# A nanobody against a Crp/Fnr family regulator

The nanobody covers a largely helical surface of a bacterial Crp/Fnr family transcriptional regulator, where aromatic and aliphatic side chains lie among charged ones. All structures and binding outcomes here are computational predictions, and none comes from an assay.

Target: MSGRTKLWYLKNLDIFSHLREEEYQMLDQHSSMRAIKRGDILYLYGSSDKKLYMLKTGAVKITKLTPGGRELIIDIIKGGSLFGEMAAIEDRERDEAAVVVEDGLLCELSRPDFERMQKMVPGLSIRVTKMIGFRRWKLENKLIDLLYGSVEQRLAKTILNLLDDFAVPHAEGYLLKVKLTHQDFADLIASTRETVTATMSKLKNDGLLEVEGRYLIVRSLERLRKLGEIG

Starting nanobody: EVQLVESGGGLVQPGGSLRLSCVGSGRIISNNIMGWYRQAPGQEPEFLARIFLFGNTRYADSVKGRFTISRDLAKSTVYLQMDYLKPEDTAVYYCNALTRNGLDLAWGQGTQVTVSS

Predicted structure:
Amino acid sequence: MSGRTKLWYLKNLDIFSHLREEEYQMLDQHSSMRAIKRGDILYLYGSSDKKLYMLKTGAVKITKLTPGGRELIIDIIKGGSLFGEMAAIEDRERDEAAVVVEDGLLCELSRPDFERMQKMVPGLSIRVTKMIGFRRWKLENKLIDLLYGSVEQRLAKTILNLLDDFAVPHAEGYLLKVKLTHQDFADLIASTRETVTATMSKLKNDGLLEVEGRYLIVRSLERLRKLGEIG
Amino acid sequence: EVQLVESGGGLVQPGGSLRLSCVGSGRIISNNIMGWYRQAPGQEPEFLARIFLFGNTRYADSVKGRFTISRDLAKSTVYLQMDYLKPEDTAVYYCNALTRNGLDLAWGQGTQVTVSS
Repeated sequence: MSGRTKLWYLKNLDIFSHLREEEYQMLDQHSSMRAIKRGDILYLYGSSDKKLYMLKTGAVKITKLTPGGRELIIDIIKGGSLFGEMAAIEDRERDEAAVVVEDGLLCELSRPDFERMQKMVPGLSIRVTKMIGFRRWKLENKLIDLLYGSVEQRLAKTILNLLDDFAVPHAEGYLLKVKLTHQDFADLIASTRETVTATMSKLKNDGLLEVEGRYLIVRSLERLRKLGEIG
Repeated sequence: EVQLVESGGGLVQPGGSLRLSCVGSGRIISNNIMGWYRQAPGQEPEFLARIFLFGNTRYADSVKGRFTISRDLAKSTVYLQMDYLKPEDTAVYYCNALTRNGLDLAWGQGTQVTVSS
């Protein structure tokens, strides 16, 4: 009946799904859980903190700054994910920012504690490596889409990719359960807010998309898939 | 427990076609990222195709245009349609499920595909 504990959330993170009970207890003792709100800045460019973050619920955007001062979104982190992992690998200040886009619950773990876990838990380092490799693979595919896709195609494909992580069923199709602004979509697809706004309006007029509150509704998954074909 | 079982392998002539099936227990197909890999003797496993929860697909360059991943959620089955088969496609083919974070959840036992005249 009572709600979920920090330990319960730790056991339900896929990166830690293989831990023994005593290893879960150590992780619980050395991590802290707190609520996060949309707009919270978890870390900024230049931060020297070395914490790893385990997002239990909610959503977080990871951004990078171009030399010209433009922000790009390289990833939207969903609940059940670990992030901030570059601090565990590099001794440099952070070159990305993490900002909350959906309210949620977050656990933090220091780099020394994470390194101790990697030494004590067989296979944890390999799981971290695979997670990073998968993120790299997704970015490589995004690069191909940027090189060959129109803004409309890239937007359609981006919405489809986000549905994999954030879709819930809706009477009108699928609701994208993450509050992203037109500027956020522009930062995701390397476009402008104005171009995204125009493209969104076109897709709504064509009956592919709708808006309910601050959430996007995808009305036709098949048509969106076809629009997102690049080639 | 979580299980993936491949079938549909066999002997086929060059230029022929074959469809592999992978049946998943429970909700593994609907809840996870599904993929196909292959491994020839003495070689590293090779990624072939991936289908995401809402139907977006990705393919390795070596099979793009010849192989198609699809699924039937009602039958809890993922398919790999292989067309224009070549002798170099000879390998054991594996079905795999990844979590949404890209971590291995399950692998099938594999099914042999042999392309020879």

Residues are numbered sequentially along each chain, without an antibody numbering scheme. Each variant is made from, and compared with, the incumbent, the best design so far.

## R100->E

The binder's R100, in CDR3, rests against target K78 and hydrogen-bonds to it through the backbone. Does glutamate here do anything to binding?

Yes, it is predicted to weaken it greatly, and no reliable complex emerges. An acidic side chain may be unwelcome near the target's D164 and D165.

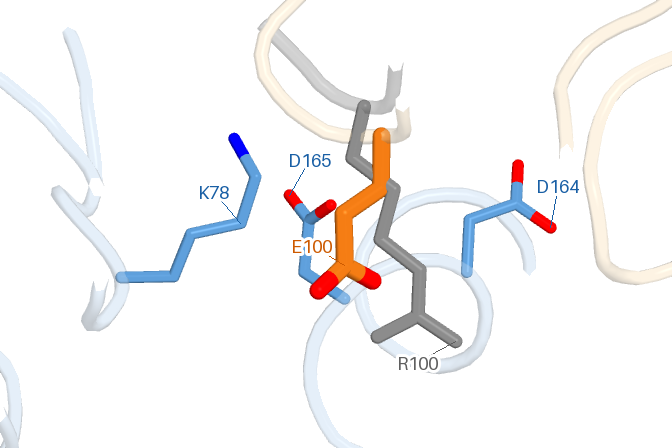
R100->E is overlaid on the earlier pose near target K78, D164 and D165, with the old side chain gray, the new one orange and target residues blue. Only one of the repeated predictions is pictured each time, with dashes for its possible hydrogen bonds; the text counts only contacts that most of the models share.

## R58->K/L103->E

In the binder's CDR2, R58 touches target W137 and N141, pairs with D145 and lies near the like-charged K157. Its CDR3 residue L103 contacts target D14, I15, R127 and M131. Is this variant an improvement?

No, it is a large predicted step backward, with uncertain placement. Putting a charge against I15 and M131, beside acidic D14, is plausibly costly, but neither mutation is tested alone.

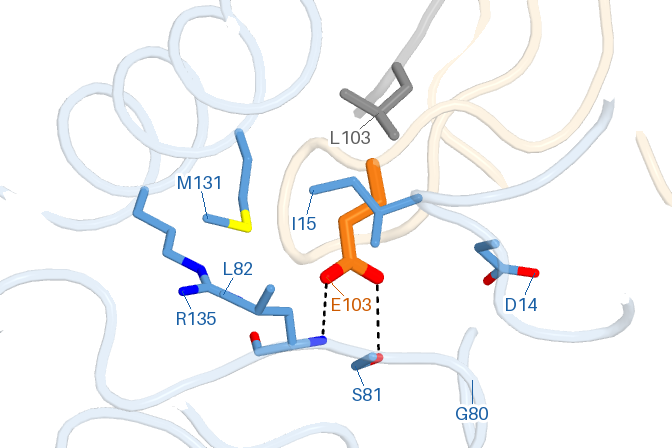
L103->E is shown with target D14, I15, S81 and M131.

## T99->A

The binder's T99, in CDR3, sits against target D14 and hydrogen-bonds to it. Compared with the incumbent, does alanine improve binding?

No, predicted binding declines sharply, and the docking is unreliable. Alanine lacks the hydroxyl that probably secures this loop to the carboxylate.

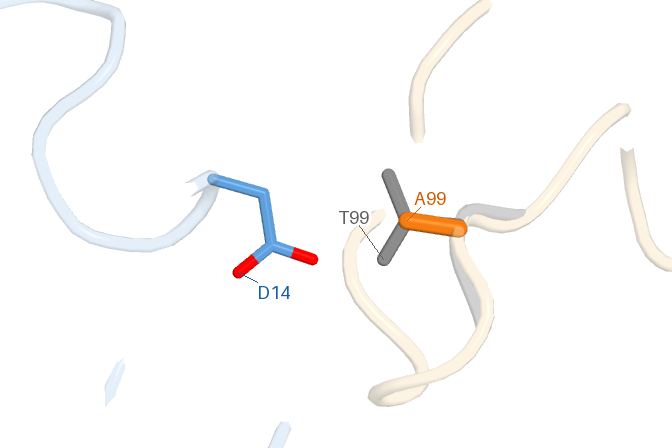
T99->A is overlaid on the earlier pose beside target D14.

## R100->G

This mutation removes the binder side chain lying against target K78. Is it worth pursuing?

No, it is predicted to bind far worse and finds no convincing position. Glycine can still make backbone hydrogen bonds, so lost side-chain contact or a floppier loop is the likelier cause.

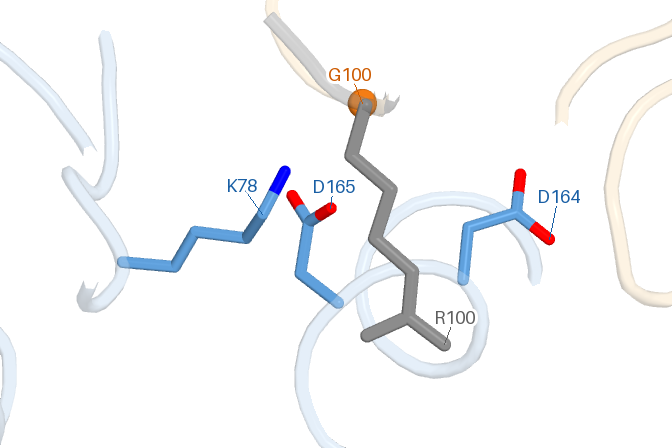
R100->G is shown with target K78, D164 and D165.

## L98->F

The binder's L98, in CDR3, leans on target F134. Does phenylalanine change binding?

Yes, computed binding is much weaker, with no trustworthy arrangement of the chains. Aromatic rings can pair well, but this spot may lack room for another.

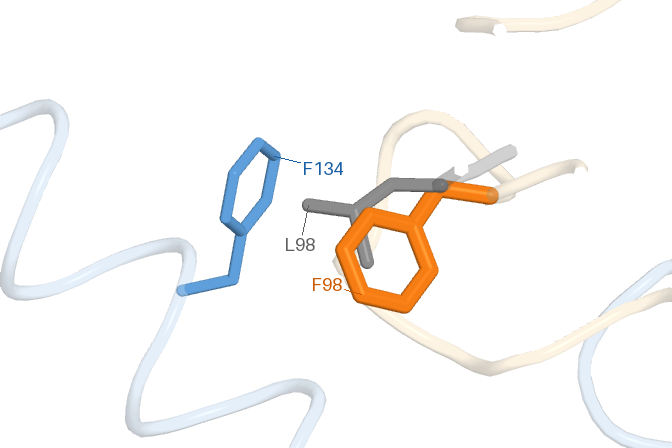
L98->F is shown beside target F134.

## F54->W

The binder's F54, in CDR2, nestles among target L163, D164, A167, Y174 and L221, while its backbone hydrogen-bonds to D164 and R225. Is tryptophan an improvement?

No, it is a major predicted setback, and the complex is poorly defined. The mostly hydrophobic pocket probably fits a phenyl ring too closely to accept an indole.

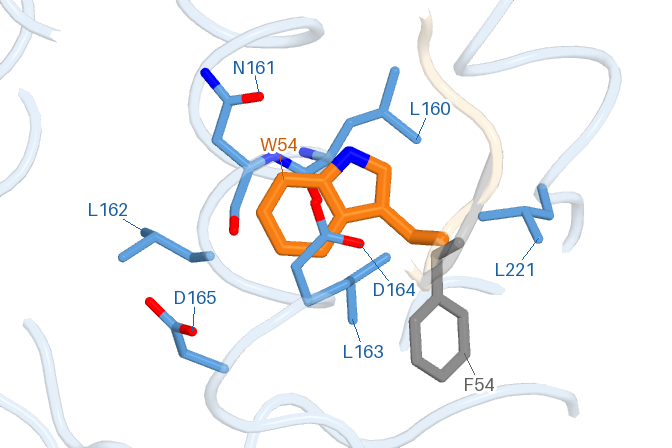
F54->W is overlaid on the earlier pose near target L163, D164 and L221.

## F52->P

The binder's F52, in CDR2, contacts target F134, W137 and D164. Does proline bind better than the incumbent's phenylalanine?

Yes, predicted binding improves, and this variant becomes the incumbent. P52 only grazes D164, while binder G55 gains a backbone hydrogen bond to that residue. Binder N56 loses its bond to target N161, and R58 packs less on N141 but escapes the like charge of K157. The loop may settle differently, though these mixed changes do not clearly explain the gain.

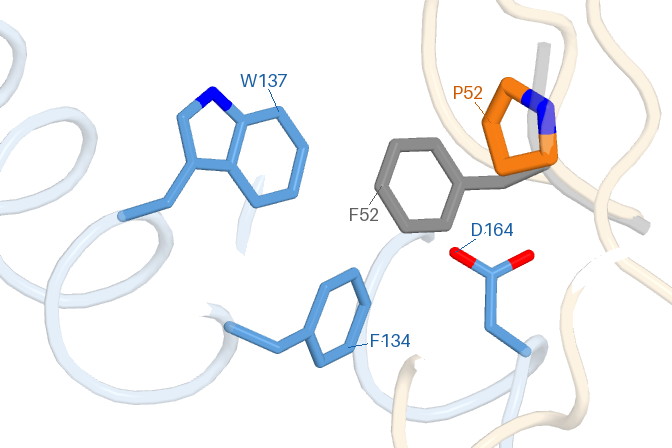
F52->P is shown with target F134, W137 and D164.

## R58->Y

The binder's R58 now lies against target W137 and hydrogen-bonds to N141. Is tyrosine worth pursuing?

Yes, it is predicted to bind better and is carried forward. Y58 touches both residues without the hydrogen bond. A neutral ring plausibly suits the tryptophan surface and avoids placing a positive charge in the neighborhood of target K157.

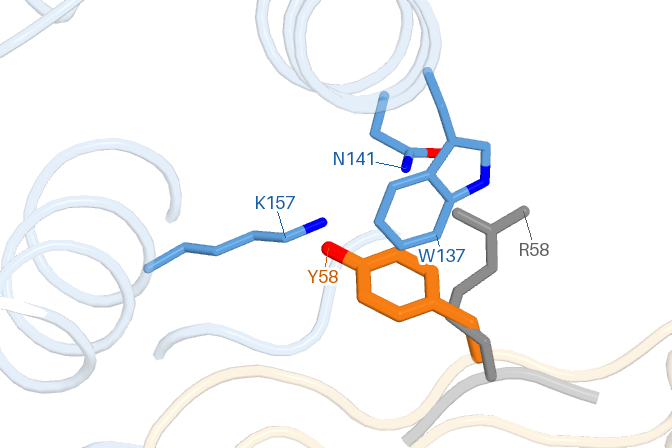
R58->Y is shown with target W137, N141 and K157.

## G55->S

The binder's G55, in CDR2, offers only a backbone hydrogen bond to target D164. Does serine do anything to binding?

Yes, it strengthens modelled binding and joins the incumbent. S55 keeps that bond, adds a side-chain bond to D164 and contacts target L160 and N161. Binder L53 also settles against D164. A small hydroxyl-bearing residue seems to fill the gap while satisfying the carboxylate.

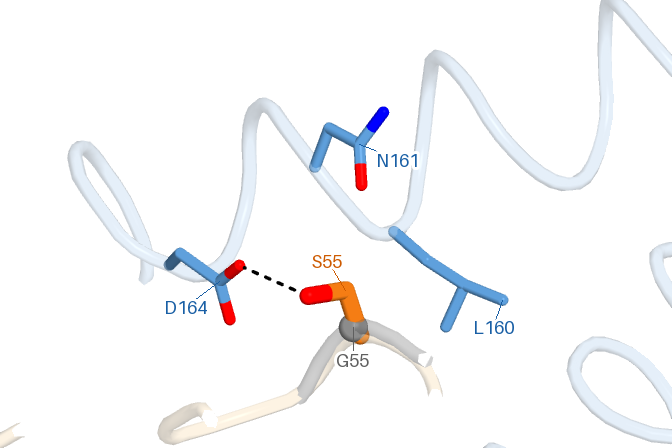
G55->S is shown with target L160, N161 and D164.

## T99->D

The binder's T99 still hydrogen-bonds to target D14. Is aspartate an improvement?

No, it is a predicted step backward. D99 touches D14, but like charges now face each other and the hydrogen bond is gone. Binder N101 and L103 lose their packing on D14, as does L53 on target D164. The lost bond and repulsion probably loosen the fit.

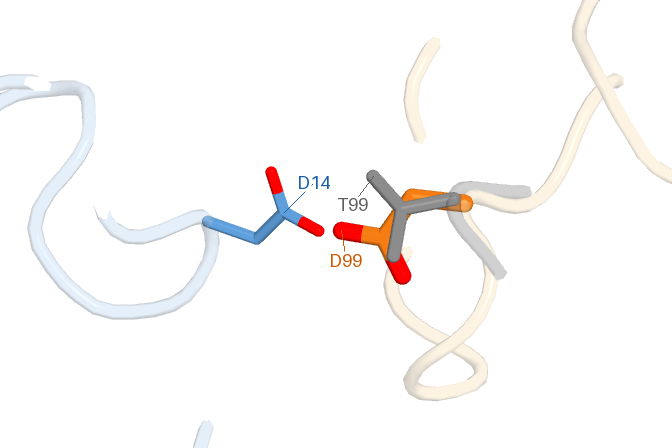
T99->D is shown beside target D14.

## T99->V

Valine resembles the binder's threonine in shape, with a methyl replacing the hydroxyl that bonds to target D14. Does it improve on the incumbent's binding?

No, predicted binding falls steeply. V99 touches D14 without bonding to it. Binder R100 gains a salt bridge with target D165 but loses its backbone bond to K78, and binder N101 loses its bonds to K78 and S81. All three replacements point to the hydroxyl as an anchor for CDR3, although the contacts leave unclear why aspartate costs least.

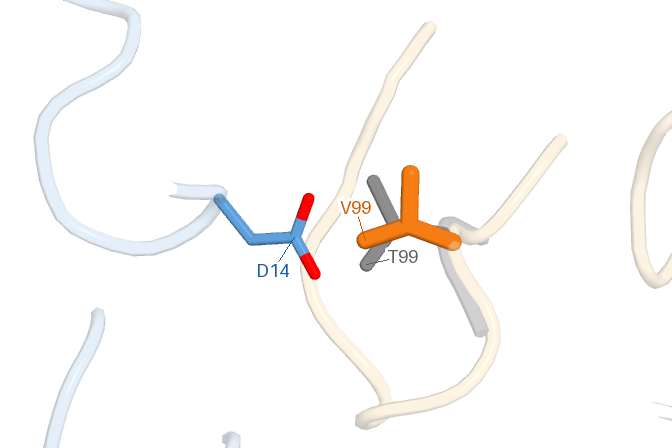
T99->V is shown beside target D14.

## P52->F

The binder's P52 only brushes target D164, and this mutation restores the original residue. Is it worth pursuing?

Not for binding, which is predicted to be about unchanged, so proline stays. F52 regains target F134, W137 and D164. Binder L53 trades its D164 contacts for a backbone bond to target R225, and binder R100 gains contact with K78. Proline's earlier advantage seems to depend on context, since positions 55 and 58 have changed meanwhile.

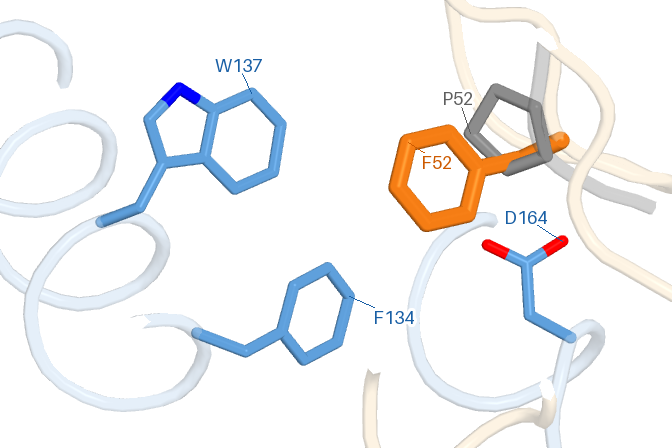
P52->F is shown with target F134, W137 and D164.

## R50->M/N56->Y

In the binder's CDR2, R50 rests on target W137, while N56 scarcely reaches L160, R225 and E229. Does this pair of mutations affect binding?

Yes, it is predicted to strengthen it, and both are kept. M50 retains the W137 contact without a charge. Y56 lies against target K157, L160, R225, G228 and E229, and hydrogen-bonds to the backbone of the last three. Its longer reach toward the helix end is an attractive explanation, but the two contributions cannot be separated.

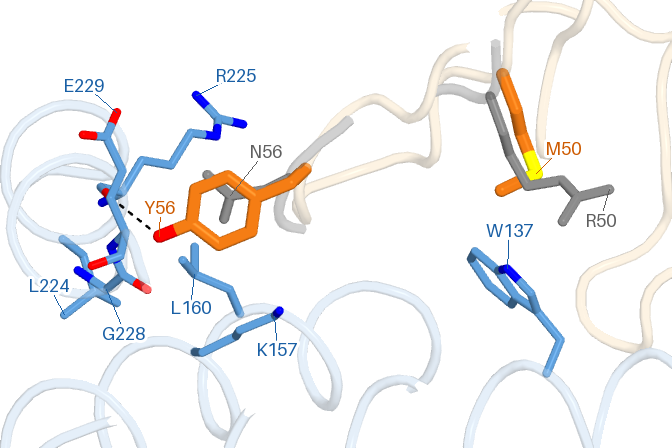
R50->M/N56->Y is shown with target W137, K157, L160, R225, G228 and E229.

## S55->V

The binder's S55 touches target L160 and N161 and bonds to D164 through both backbone and side chain. Is valine an improvement?

No, predicted binding slips, and serine remains. V55 contacts all three residues but keeps only the backbone bond. Since serine outperforms both glycine and valine, its hydroxyl probably matters more than bulk.

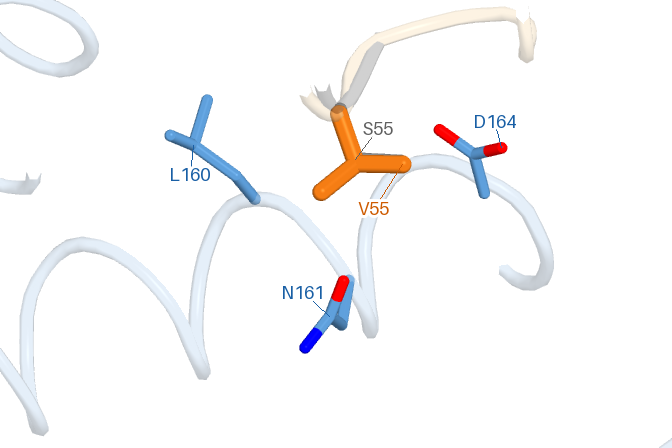
S55->V is shown with target L160, N161 and D164.

## R100->Y

The binder's R100 now lies against target K78 and hydrogen-bonds to the backbone of D165. Does tyrosine bind better than the incumbent's arginine?

No, predicted binding is on a par, and arginine stays. Y100 rests on target D164 instead. Binder L53 and N101 lose bonds to D164 and K78 respectively, and binder L103 loses contact with target K130. Positive charge appears dispensable here. A large, nonacidic side chain may suffice, although glutamate and glycine were tried in an earlier design.

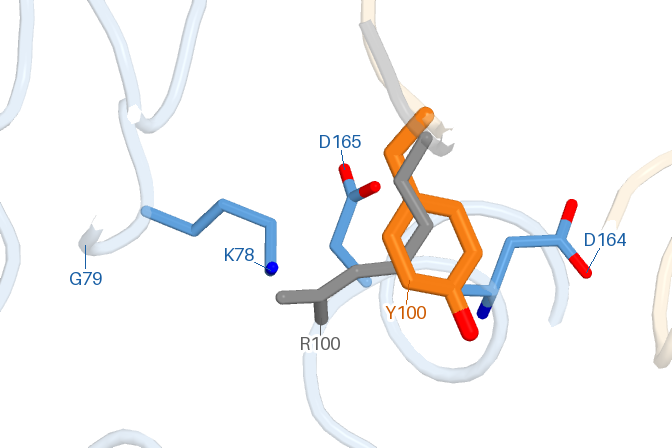
R100->Y is shown with target K78, D164 and D165.

## What does this target want from a binder?

The best design carries R50->M/F52->P/G55->S/N56->Y/R58->Y. It is predicted to bind far better than the start, with a confidently modelled interface.

Final nanobody: EVQLVESGGGLVQPGGSLRLSCVGSGRIISNNIMGWYRQAPGQEPEFLAMIPLFSYTYYADSVKGRFTISRDLAKSTVYLQMDYLKPEDTAVYYCNALTRNGLDLAWGQGTQVTVSS

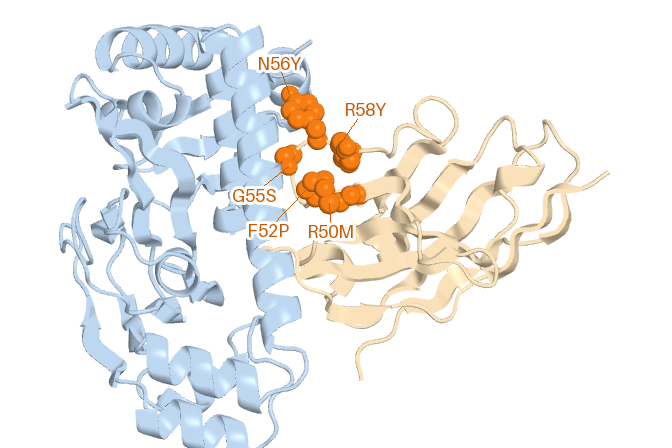
The final complex shows the target in pale blue, the binder in pale orange and the changed side chains as orange spheres.

In the binder's CDR2, the predictions favor phenylalanine at 54 for the pocket around target L163, Y174 and L221, and a small hydrogen-bond donor at 55 for target D164. They favor tyrosine at 58 against target W137, and methionine at 50 together with a tyrosine at 56 that reaches the target backbone near G228. Position 52 accepts proline or phenylalanine.

In CDR3, they favor threonine at 99 for target D14, leucine at 98, and arginine or tyrosine at 100. The binder's N101 bonds to target D14, K78 and S81, L103 covers I15 and M131, and D104 pairs with K130, though none of these three is tested alone.

The predictions argue against larger rings at binder positions 54 and 98, losing the hydroxyl at 55 or 99, acidic residues at 99 or 100, and glycine at 100.